# Side-chain replacements in a minibinder against GlnH

The target was the ABC transporter glutamine-binding protein GlnH from Herbaspirillum.

Target sequence: MISWRLRKICMGTALLASVLGFSAAAHADRLADIKARGSLVCATLANNEPLGFPDPQSGQVAGFDVDMCAAIARELGVKMEQKSVTVEGRIPALMQGQVDLVSAALGYTRERARQIDFTASHYQNPIKLIVQSDSGFNLMSDLADKRISANRNSTPEQATRRLLPKATLVTFTDTPAAFLALAQGKVEALALSMPSGIRFVNESAGRFRFVEGALAWEPTALGVKKGESGLLAAVDHALATLEQAGEIDALWAKWFGPKTKFNIPRDKKLTPIATFR

Starting binder sequence: MSKKKDFDGYFDNLEELQKYLKKMAKKGNQIAKDLLPIVSEMLKEDPSSEAEKFNKIFDILDKYKNSKDYKDLFG

The predicted pose of the binder on its target:
């Protein structure tokens, strides 16, 4: 008669093998699923012009992030399917398998890289100083001992403290208050990421300007569910192909170029994500 | 609630600024009356429309920058 303990061990072993086999199959091949389905499901924002926002004519979400995903889908030989997510919903949507790719203003951080995989960075956001146009401040070093506004506990605050350690940081809990402090002349500069500040500068009727140079560069990349190495490699290859063909620059020019109200150059080209580890 | 940074118009956020503008508008400050609807709208709307509203604020500030009301409001 087999002991009760031996039956439990045998049942436990069979269960563990089944769980391991199922887990391996669950992680195996999202790229194959995409090709069989004939579509790439991309998460984008829907309220972040010019990256992802409603097209006034069609009502469909359009923008740089949508066009990037459409270009990648074409390189994969599949159709693009857009799915709108919130900023907070980007990473959960990947982890839960609700989308294949996140093309949604996703900044690389080491903490986020513990949860998802990132592609190569297809652009980097400069952290910039903004000054009044009629000020004498032409170089970042001119502000080395001045008052600089920033959002409290933000990457612009951190970058300013590191690069301009003698500056006096005046911090605010929202961007509008930080910018108003500059407008009133209560600080000499505002530190903020280019996408957050560019419309204020370009629509200021010449009242404000960026100082040349960047306090830091924040890499933006596409997100892939962690462990999908086949999909990650395929998207990285698609990005490299698009970059070599000049298509990423063309899409950038369409949405951010000199003929737009944004007028931002793409200074940093496609860069391996390992560069930012 | 501390306003120790001052009456220089220096507030942590737009919500605190709005409260101050309500007080000063009630006291008859014309800049506060003009700014209050714009600041109130910024508190309710998507950040993507903020640049247009800032231009309206800049026009108001430029119009009154040498006035007594400007000094009373911002120091």
């Amino acid at each position: 008669m087999i002991s009760w303990r031996l039956r439990k061990i045998c049942m436990g072993t069979a269960l563990l093998a089944s769980v391991l086999g199922f887990s391996a199959a669950a992680h195996a091949d999202r790229l194959a699923d995409i090709k069989a389905r004939g579509s790439l499901v991309c998460a984008t924002l829907a309220n972040n012009e010019p990256l992802g926002f409603p097209d006034p004519q069609s009502g469909q979400v359009a923008g740089f992030d949508v066009d990037m995903c459409a270009a990648i889908a074409r390189e994969l030989g599949v159709k693009m399917e857009q799915k709108s997510v919130t900023v907070e919903g980007r990473i959960p949507a990947l982890m839960q398998g609700q989308v294949d790719l996140v093309s949604a203003a996703l900044g690389y951080t080491r903490e986020r890289a513990r949860q998802i995989d990132f592609t190569a960075s297809h652009y980097q956001n400069p952290i910039k100083l903004i000054v009044q146009s009629d000020s004498g401040f032409n170089l970042m070093s001119d502000l080395a001992d001045k008052r600089i506004s920033a959002n409290r506990n933000s990457t612009p605050e951190q970058a300013t403290r590191r690069l301009l350690p003698k500056a006096t940081l005046v911090t605010f809990t929202d961007t509008p208050a930080a910018f108003l402090a500059l407008a009133q002349g209560k600080v000499e500069a505002l530190a903020l990421s280019m996408p957050s500040g560019i419309r204020f500068v370009n629509e200021s009727a010449g009242r404000f300007r960026f100082v040349e140079g960047a306090l830091a560069w924040e890499p933006t990349a596409l997100g892939v569910k962690k462990g999908e190495s086949g999909l990650l490699a395929a998207v990285d290859h698609a990005l490299a192909t698009l970059e070599q063909a000049g298509e990423i620059d063309a899409l950038w020019a369409k949405w951010f170029g000199p003929k737009t109200k944004f007028n931002i150059p793409r200074d940093k080209k496609l860069t391996p994500i390992a560069t930012f580890r | 609630m501390s306003k120790k940074k001052d009456f220089d118009g220096y507030f942590d956020n737009l919500e605190e600024l709005q409260k101050y503008l309500k007080k000063m508008a009630k006291k008859g400050n014309q800049i506060a009356k003009d700014l209050l609807p714009i600041v109130s709208e910024m508190l309710k709307e998507d950040p993507s429309s903020e640049a247009e509203k800032f231009n309206k604020i800049f026009d108001i500030l430029d119009k009154y920058k040498n006035s007594k009301d400007y000094k009373d409001l911002f120091g």

No measurements underlie this document; every structure and outcome is a computed prediction.

## 1. A51R

The starting design served as the first reference, meaning the best design so far. A51R replaced Ala51 in the binder's third helix, which rested against target Glu203.

Predicted binding went down, and the replacement was dropped. The variant could not be placed reliably on the target. Arginine might in principle pair with Glu203, but its long side chain may have been hard to fit into the space of a methyl group.

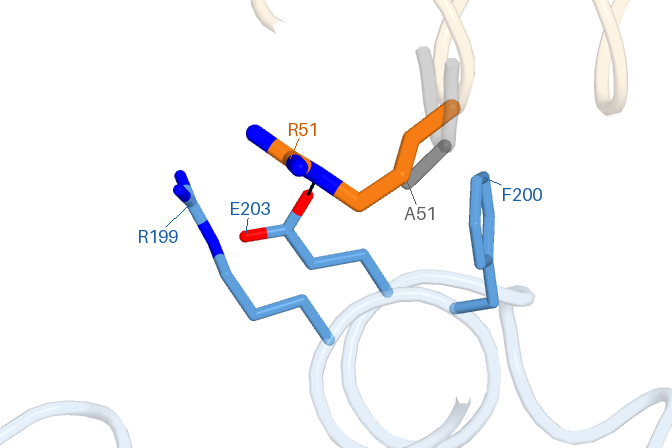
A51R near target Arg199, Phe200 and Glu203, with the old side chain in gray, the new one in orange and target residues in blue. Only one of the repeated predictions is pictured each time, with dashes for its possible hydrogen bonds; the text follows the consensus of the predictions, so the two can differ.

## 2. A51E

A51E put an acidic side chain at the same binder position, in place of the alanine touching target Glu203.

After this replacement, the binder showed a predicted loss in affinity relative to the reference. Its placement was again uncertain. Repulsion from Glu203 was possible, but since both charges had fared poorly, side-chain size was the simpler explanation.

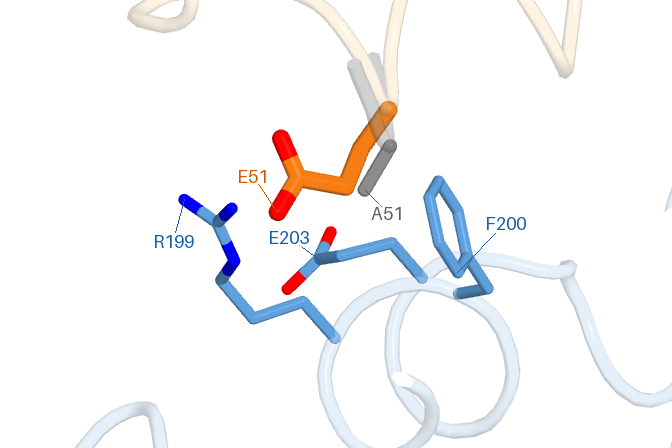
A51E beside target Arg199, Phe200 and Glu203.

## 3. G9N

G9N added a side chain at Gly9, a binder loop residue that had no consistent contact with the target.

The prediction was for looser binding than the reference. No dependable binding mode emerged, so contacts could not explain the result. Glycine readily adopts backbone angles that strain other residues, and the loop may have relied on that freedom.

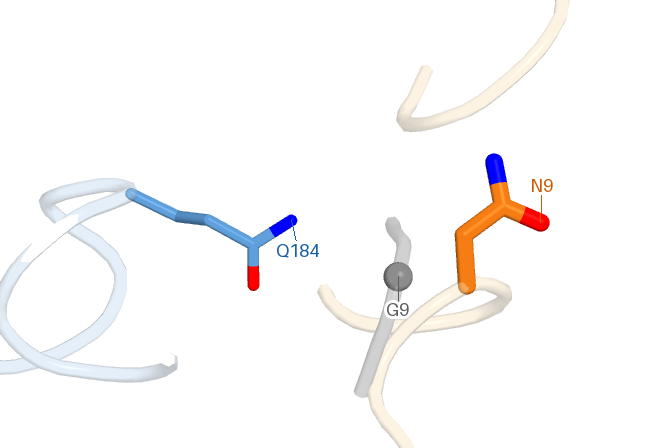
G9N overlaid on the earlier design's pose, with target Gln184.

## 4. N55D

N55D exchanged an amide for a carboxylate in the binder's third helix, where Asn55 formed a hydrogen bond to the backbone of target Glu203.

The variant was predicted to bind the target worse, and its position there was unresolved. Aspartate cannot donate a hydrogen bond as asparagine does. Perhaps more importantly, it would bring a negative charge close to the acidic Glu203.

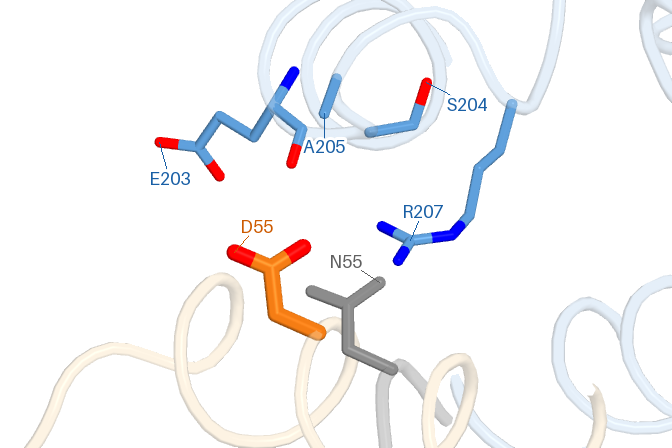
N55D near target Glu203, Ser204, Ala205 and Arg207.

## 5. Y10F

Y10F removed the hydroxyl from binder Tyr10, a loop residue that lay against target Val170, Phe172 and Lys186.

The computed interface was likely poorer than that of the reference. The variant had no trustworthy placement to inspect. Because the ring was retained, the result suggested that the hydroxyl mattered, perhaps as a hydrogen-bonding group.

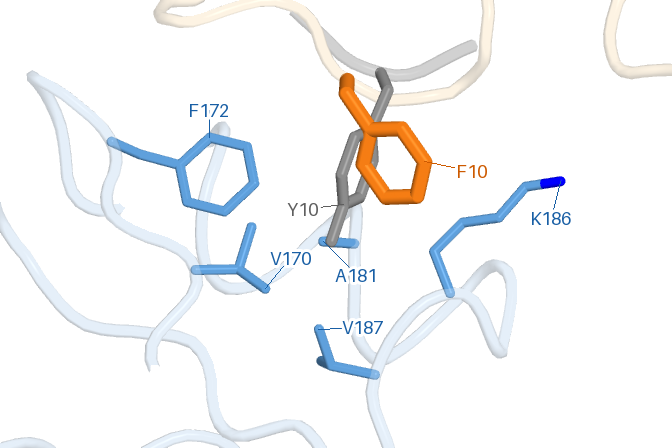
Y10F superimposed on the earlier design's pose, with target Val170, Phe172, Ala181, Lys186 and Val187.

## 6. F11L and D62S

This step combined F11L and D62S. Binder Phe11, in a loop, only grazed target Phe172 and Ala177, while Asp62 in the third helix formed a salt bridge with target Arg207.

The variant was predicted to bind far more loosely, and it was discarded. Its binding mode remained unclear. Serine cannot form the salt bridge, and leucine may have supported the loop less well than an aromatic ring, but the two effects could not be separated.

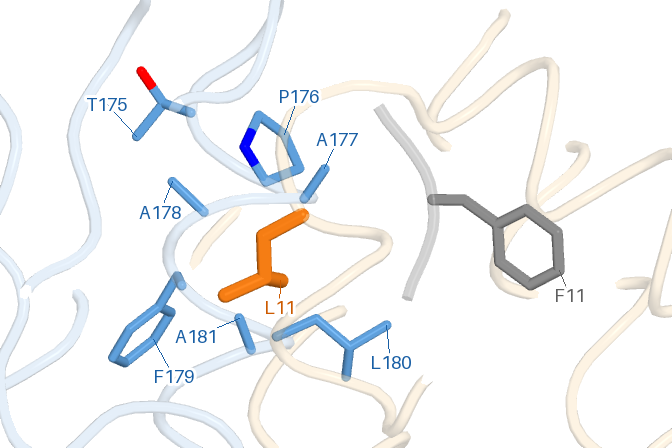
F11L overlaid on the earlier design's pose, beside target residues Thr175 to Ala181.

## 7. F54M

F54M replaced Phe54 in the binder's third helix, whose ring sat against a hydrophobic patch formed by target Pro176, Phe179 and Phe200.

Predicted binding rose sharply, and the variant became the reference. Met54 kept the contacts with Pro176 and Phe200 and reached Leu180 instead of Phe179. Binder Glu50 also came to rest on Pro176. A flexible, unbranched side chain probably followed this surface better than a rigid ring, which may have let the helix settle more favorably.

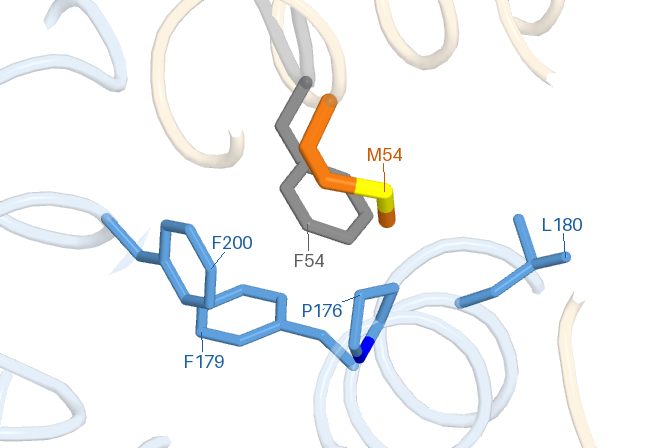
F54M among target Pro176, Phe179, Leu180 and Phe200.

## 8. L17F

L17F enlarged Leu17 in the binder's first helix, which made only marginal contact with target Leu180.

With this replacement, predicted affinity was about level with the reference, and leucine was kept. Phe17 did pack against Leu180. The position evidently had room for a ring, although the added hydrophobic contact brought no clear benefit.

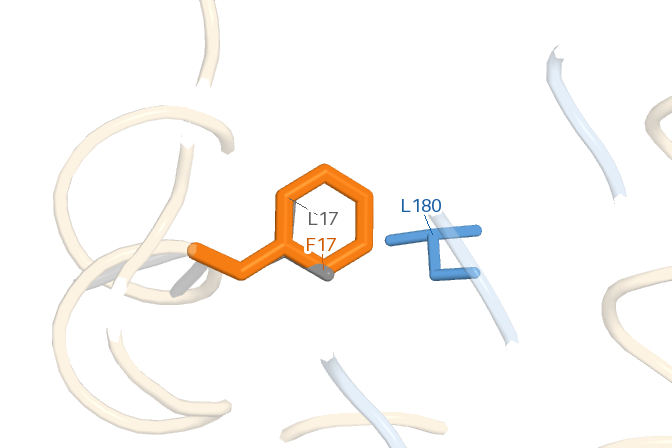
L17F and target Leu180, with the old binder laid onto the new pose.

## 9. D8N

D8N neutralized Asp8 in a binder loop. This residue had formed a salt bridge and a backbone hydrogen bond with target Lys186 in the starting design, but only brushed it in the current reference.

In predicted binding, the variant was probably indistinguishable from the reference, which was retained. Asn8 made no lasting target contact. The charge apparently contributed little once its pairing with Lys186 had faded.

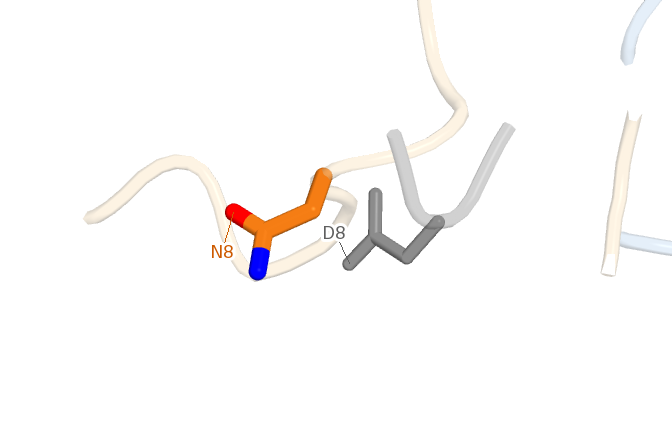
D8N with the old binder laid onto the new pose and no target residue near enough to draw.

## 10. Y10Q and N55W

Y10Q and N55W were made together. Binder Tyr10 lay against target Val170, Phe172 and Lys186, and by now also formed a hydrogen bond to the Lys186 backbone. Binder Asn55 still bonded to the backbone of target Glu203.

The variant was predicted to bind much worse and was set aside. Gln10 held no stable contact, whereas Trp55 spread over target Glu203, Ser204, Ala205 and Arg207. Binder Phe7 gained contact with target Gln184, and binder Glu52 gained a backbone hydrogen bond to Glu203. These additions apparently did not compensate for the lost tyrosine contacts, although the tryptophan's bulk may itself have been harmful.

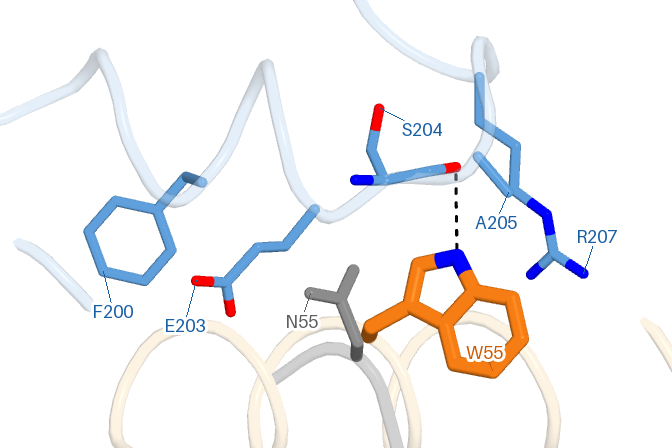
N55W with target Phe200, Glu203, Ser204, Ala205 and Arg207.

## 11. F11L and L17A

F11L was paired here with L17A. Both binder residues touched the target only lightly, Phe11 at Phe172 and Ala177, and Leu17 at Leu180.

The modelled interface was likely far poorer than that of the reference, and no convincing arrangement of the complex was found. Such faint contacts did not account for so large an effect. Shrinking two hydrophobic residues may instead have disturbed the binder's own packing. F11L had now appeared in two strongly disfavored variants, though never alone.

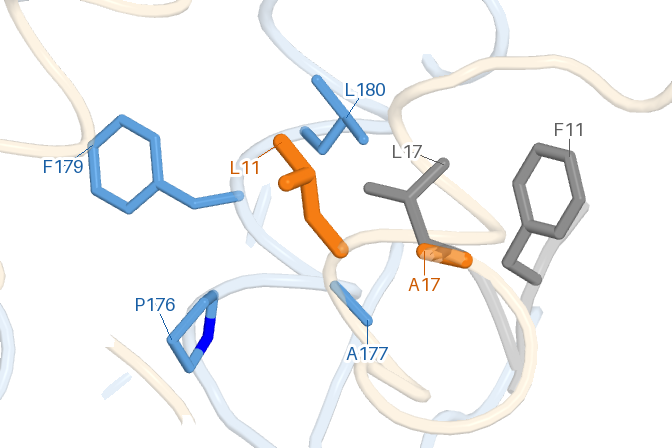
F11L and L17A overlaid on the earlier design's pose, near target Pro176, Ala177, Phe179 and Leu180.

## 12. K5Y and A51W

K5Y and A51W introduced two aromatic side chains. Binder Lys5, in a loop, had no persistent target contact, while Ala51 now nestled against target Arg199, Phe200 and Glu203.

The variant was expected to bind more loosely than the reference. Tyr5 made no steady contact either, and Trp51 touched the same residues as the alanine. Elsewhere, binder Ser48 lost its backbone hydrogen bond to target Arg199, Glu50 left Pro176, and Phe58 left Phe179. The indole may have wedged the third helix away from the target, consistent with the other large residues at position 51, although K5Y could not be excluded as a cause.

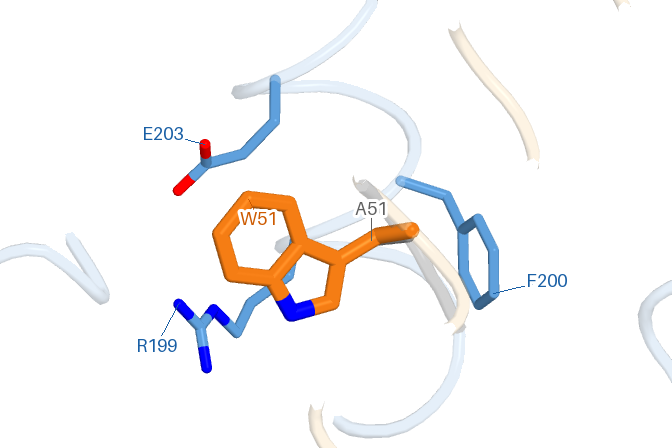
A51W against target Arg199, Phe200 and Glu203.

## 13. L14R and E50F

This step combined L14R in the binder's first helix with E50F in its third. Leu14 rested on target Pro176 and made a backbone hydrogen bond to Asp174. Glu50 lay against target Pro176 and Phe200.

Predicted binding fell steeply, and neither replacement was kept. Arg14 preserved the leucine's contacts and added packing and a salt bridge with Asp174, while Phe50 kept the glutamate's partners. Binder Asp12 gained packing and a hydrogen bond with target Thr173, but binder Glu15 came close to the like-charged Asp174. That repulsion may have contributed, though the contacts did not fully explain the decline.

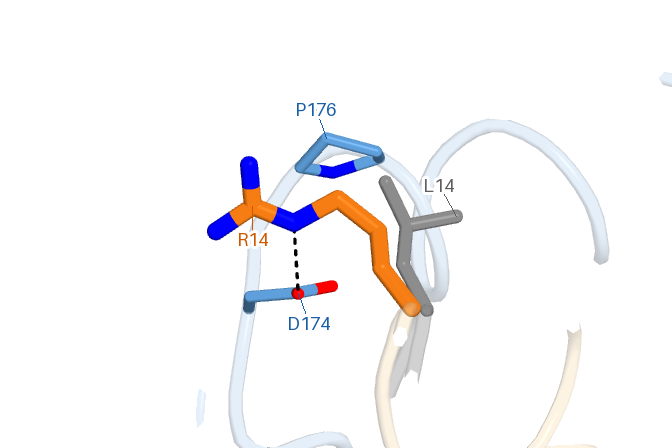
L14R beside target Asp174 and Pro176.

## 14. N55Y

N55Y placed an aromatic ring at binder position 55, replacing the asparagine bonded to the backbone of target Glu203.

The replacement brought a predicted loss in affinity relative to the reference. Tyr55 lay on target Glu203 and Ser204 without the hydrogen bond, and binder Phe58, one helical turn away, lost contact with target Arg207. Bulk at position 55 may therefore have displaced a more useful neighbor.

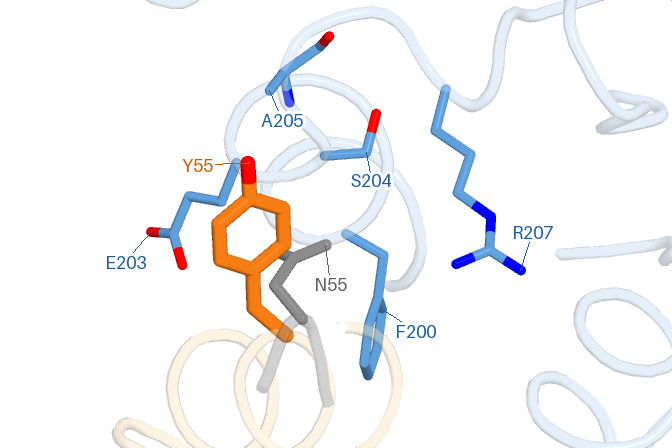
N55Y with target Phe200, Glu203, Ser204, Ala205 and Arg207.

## 15. A51P and N55A

A51P and N55A changed adjacent turns of the binder's third helix. Ala51 contacted target Arg199, Phe200 and Glu203, and Asn55 formed its hydrogen bond to the Glu203 backbone.

The prediction was for tighter binding, and this variant became the reference. Pro51 sat on Arg199 and Phe200, while Ala55 only skimmed Glu203. Binder Glu52 gained a backbone hydrogen bond to Glu203 and Leu17 packed against target Leu180, although binder Phe74 lost its backbone hydrogen bond to target Lys186.

The Asn55 hydrogen bond was thus dispensable in this setting. Compact, uncharged residues may have allowed a closer fit, and proline may have steadied the start of the helix. Neither replacement could be credited individually.

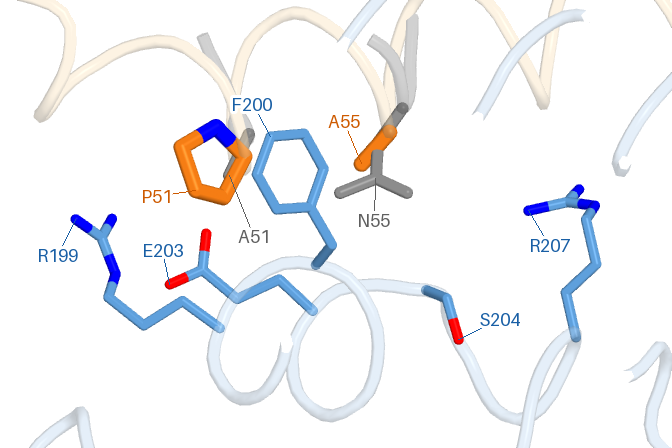
A51P and N55A near target Arg199, Phe200, Glu203, Ser204 and Arg207.

## 16. E50K and F58A

E50K and F58A both lay in the binder's third helix. Glu50 rested on target Pro176 and Phe200, and Phe58 packed among target Phe179, Ala183, Arg207 and Phe208.

The variant was predicted to bind the target far worse, so the reference stood. Lys50 kept only a faint contact with Pro176, and Ala58 touched only Phe208. Binder Met54 gained contact with Phe179, and Phe74 recovered its backbone hydrogen bond to Lys186. Removing the ring probably left a hydrophobic site underfilled, but the charge reversal at position 50 may also have contributed.

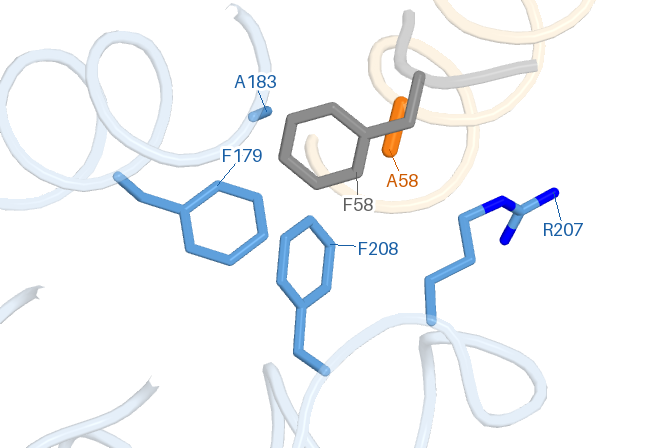
F58A among target Phe179, Ala183, Arg207 and Phe208.

## Final design

The best design carried F54M, A51P and N55A. It was predicted to bind far better than the starting design, with a confidently modelled interface.

Final binder sequence: MSKKKDFDGYFDNLEELQKYLKKMAKKGNQIAKDLLPIVSEMLKEDPSSEPEKMAKIFDILDKYKNSKDYKDLFG

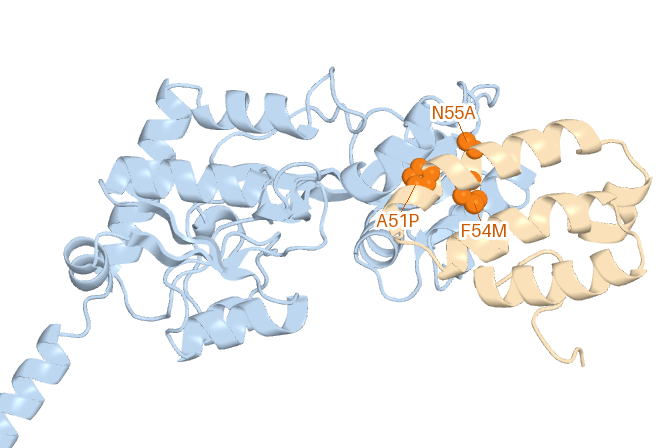
The final complex, with the target in pale blue, the binder in pale orange and the side chains that differ from the start as orange spheres.

## What the predictions favored

The binder's third helix covered the target's hydrophobic surface. The clearest preference was for flexible methionine over phenylalanine at position 54, against target Pro176, Leu180 and Phe200. Compact, uncharged residues were favored at positions 51 and 55. Phe58 covered the site around target Phe179 and Phe208, Glu50 lay on Pro176 and Phe200, and Asp59 and Asp62 paired with Arg207, although none of these was tested alone.

In the binder's N-terminal loop, the predictions favored glycine at position 9 and tyrosine at position 10, with its ring on target Val170 and Phe172 and a hydrogen bond to the Lys186 backbone. Binder Asp12, Asn13 and Leu14 supplied polar links to target Arg152, Thr173 and Asp174. Asparagine at position 8 and phenylalanine at position 17 were tolerated without gain.

The predictions argued against large or charged residues at position 51, against aspartate or aromatic rings at position 55, and against altering Tyr10. Less certainly, they discouraged shrinking Phe11 or Phe58. Added contacts, even a salt bridge, did not by themselves signal tighter predicted binding.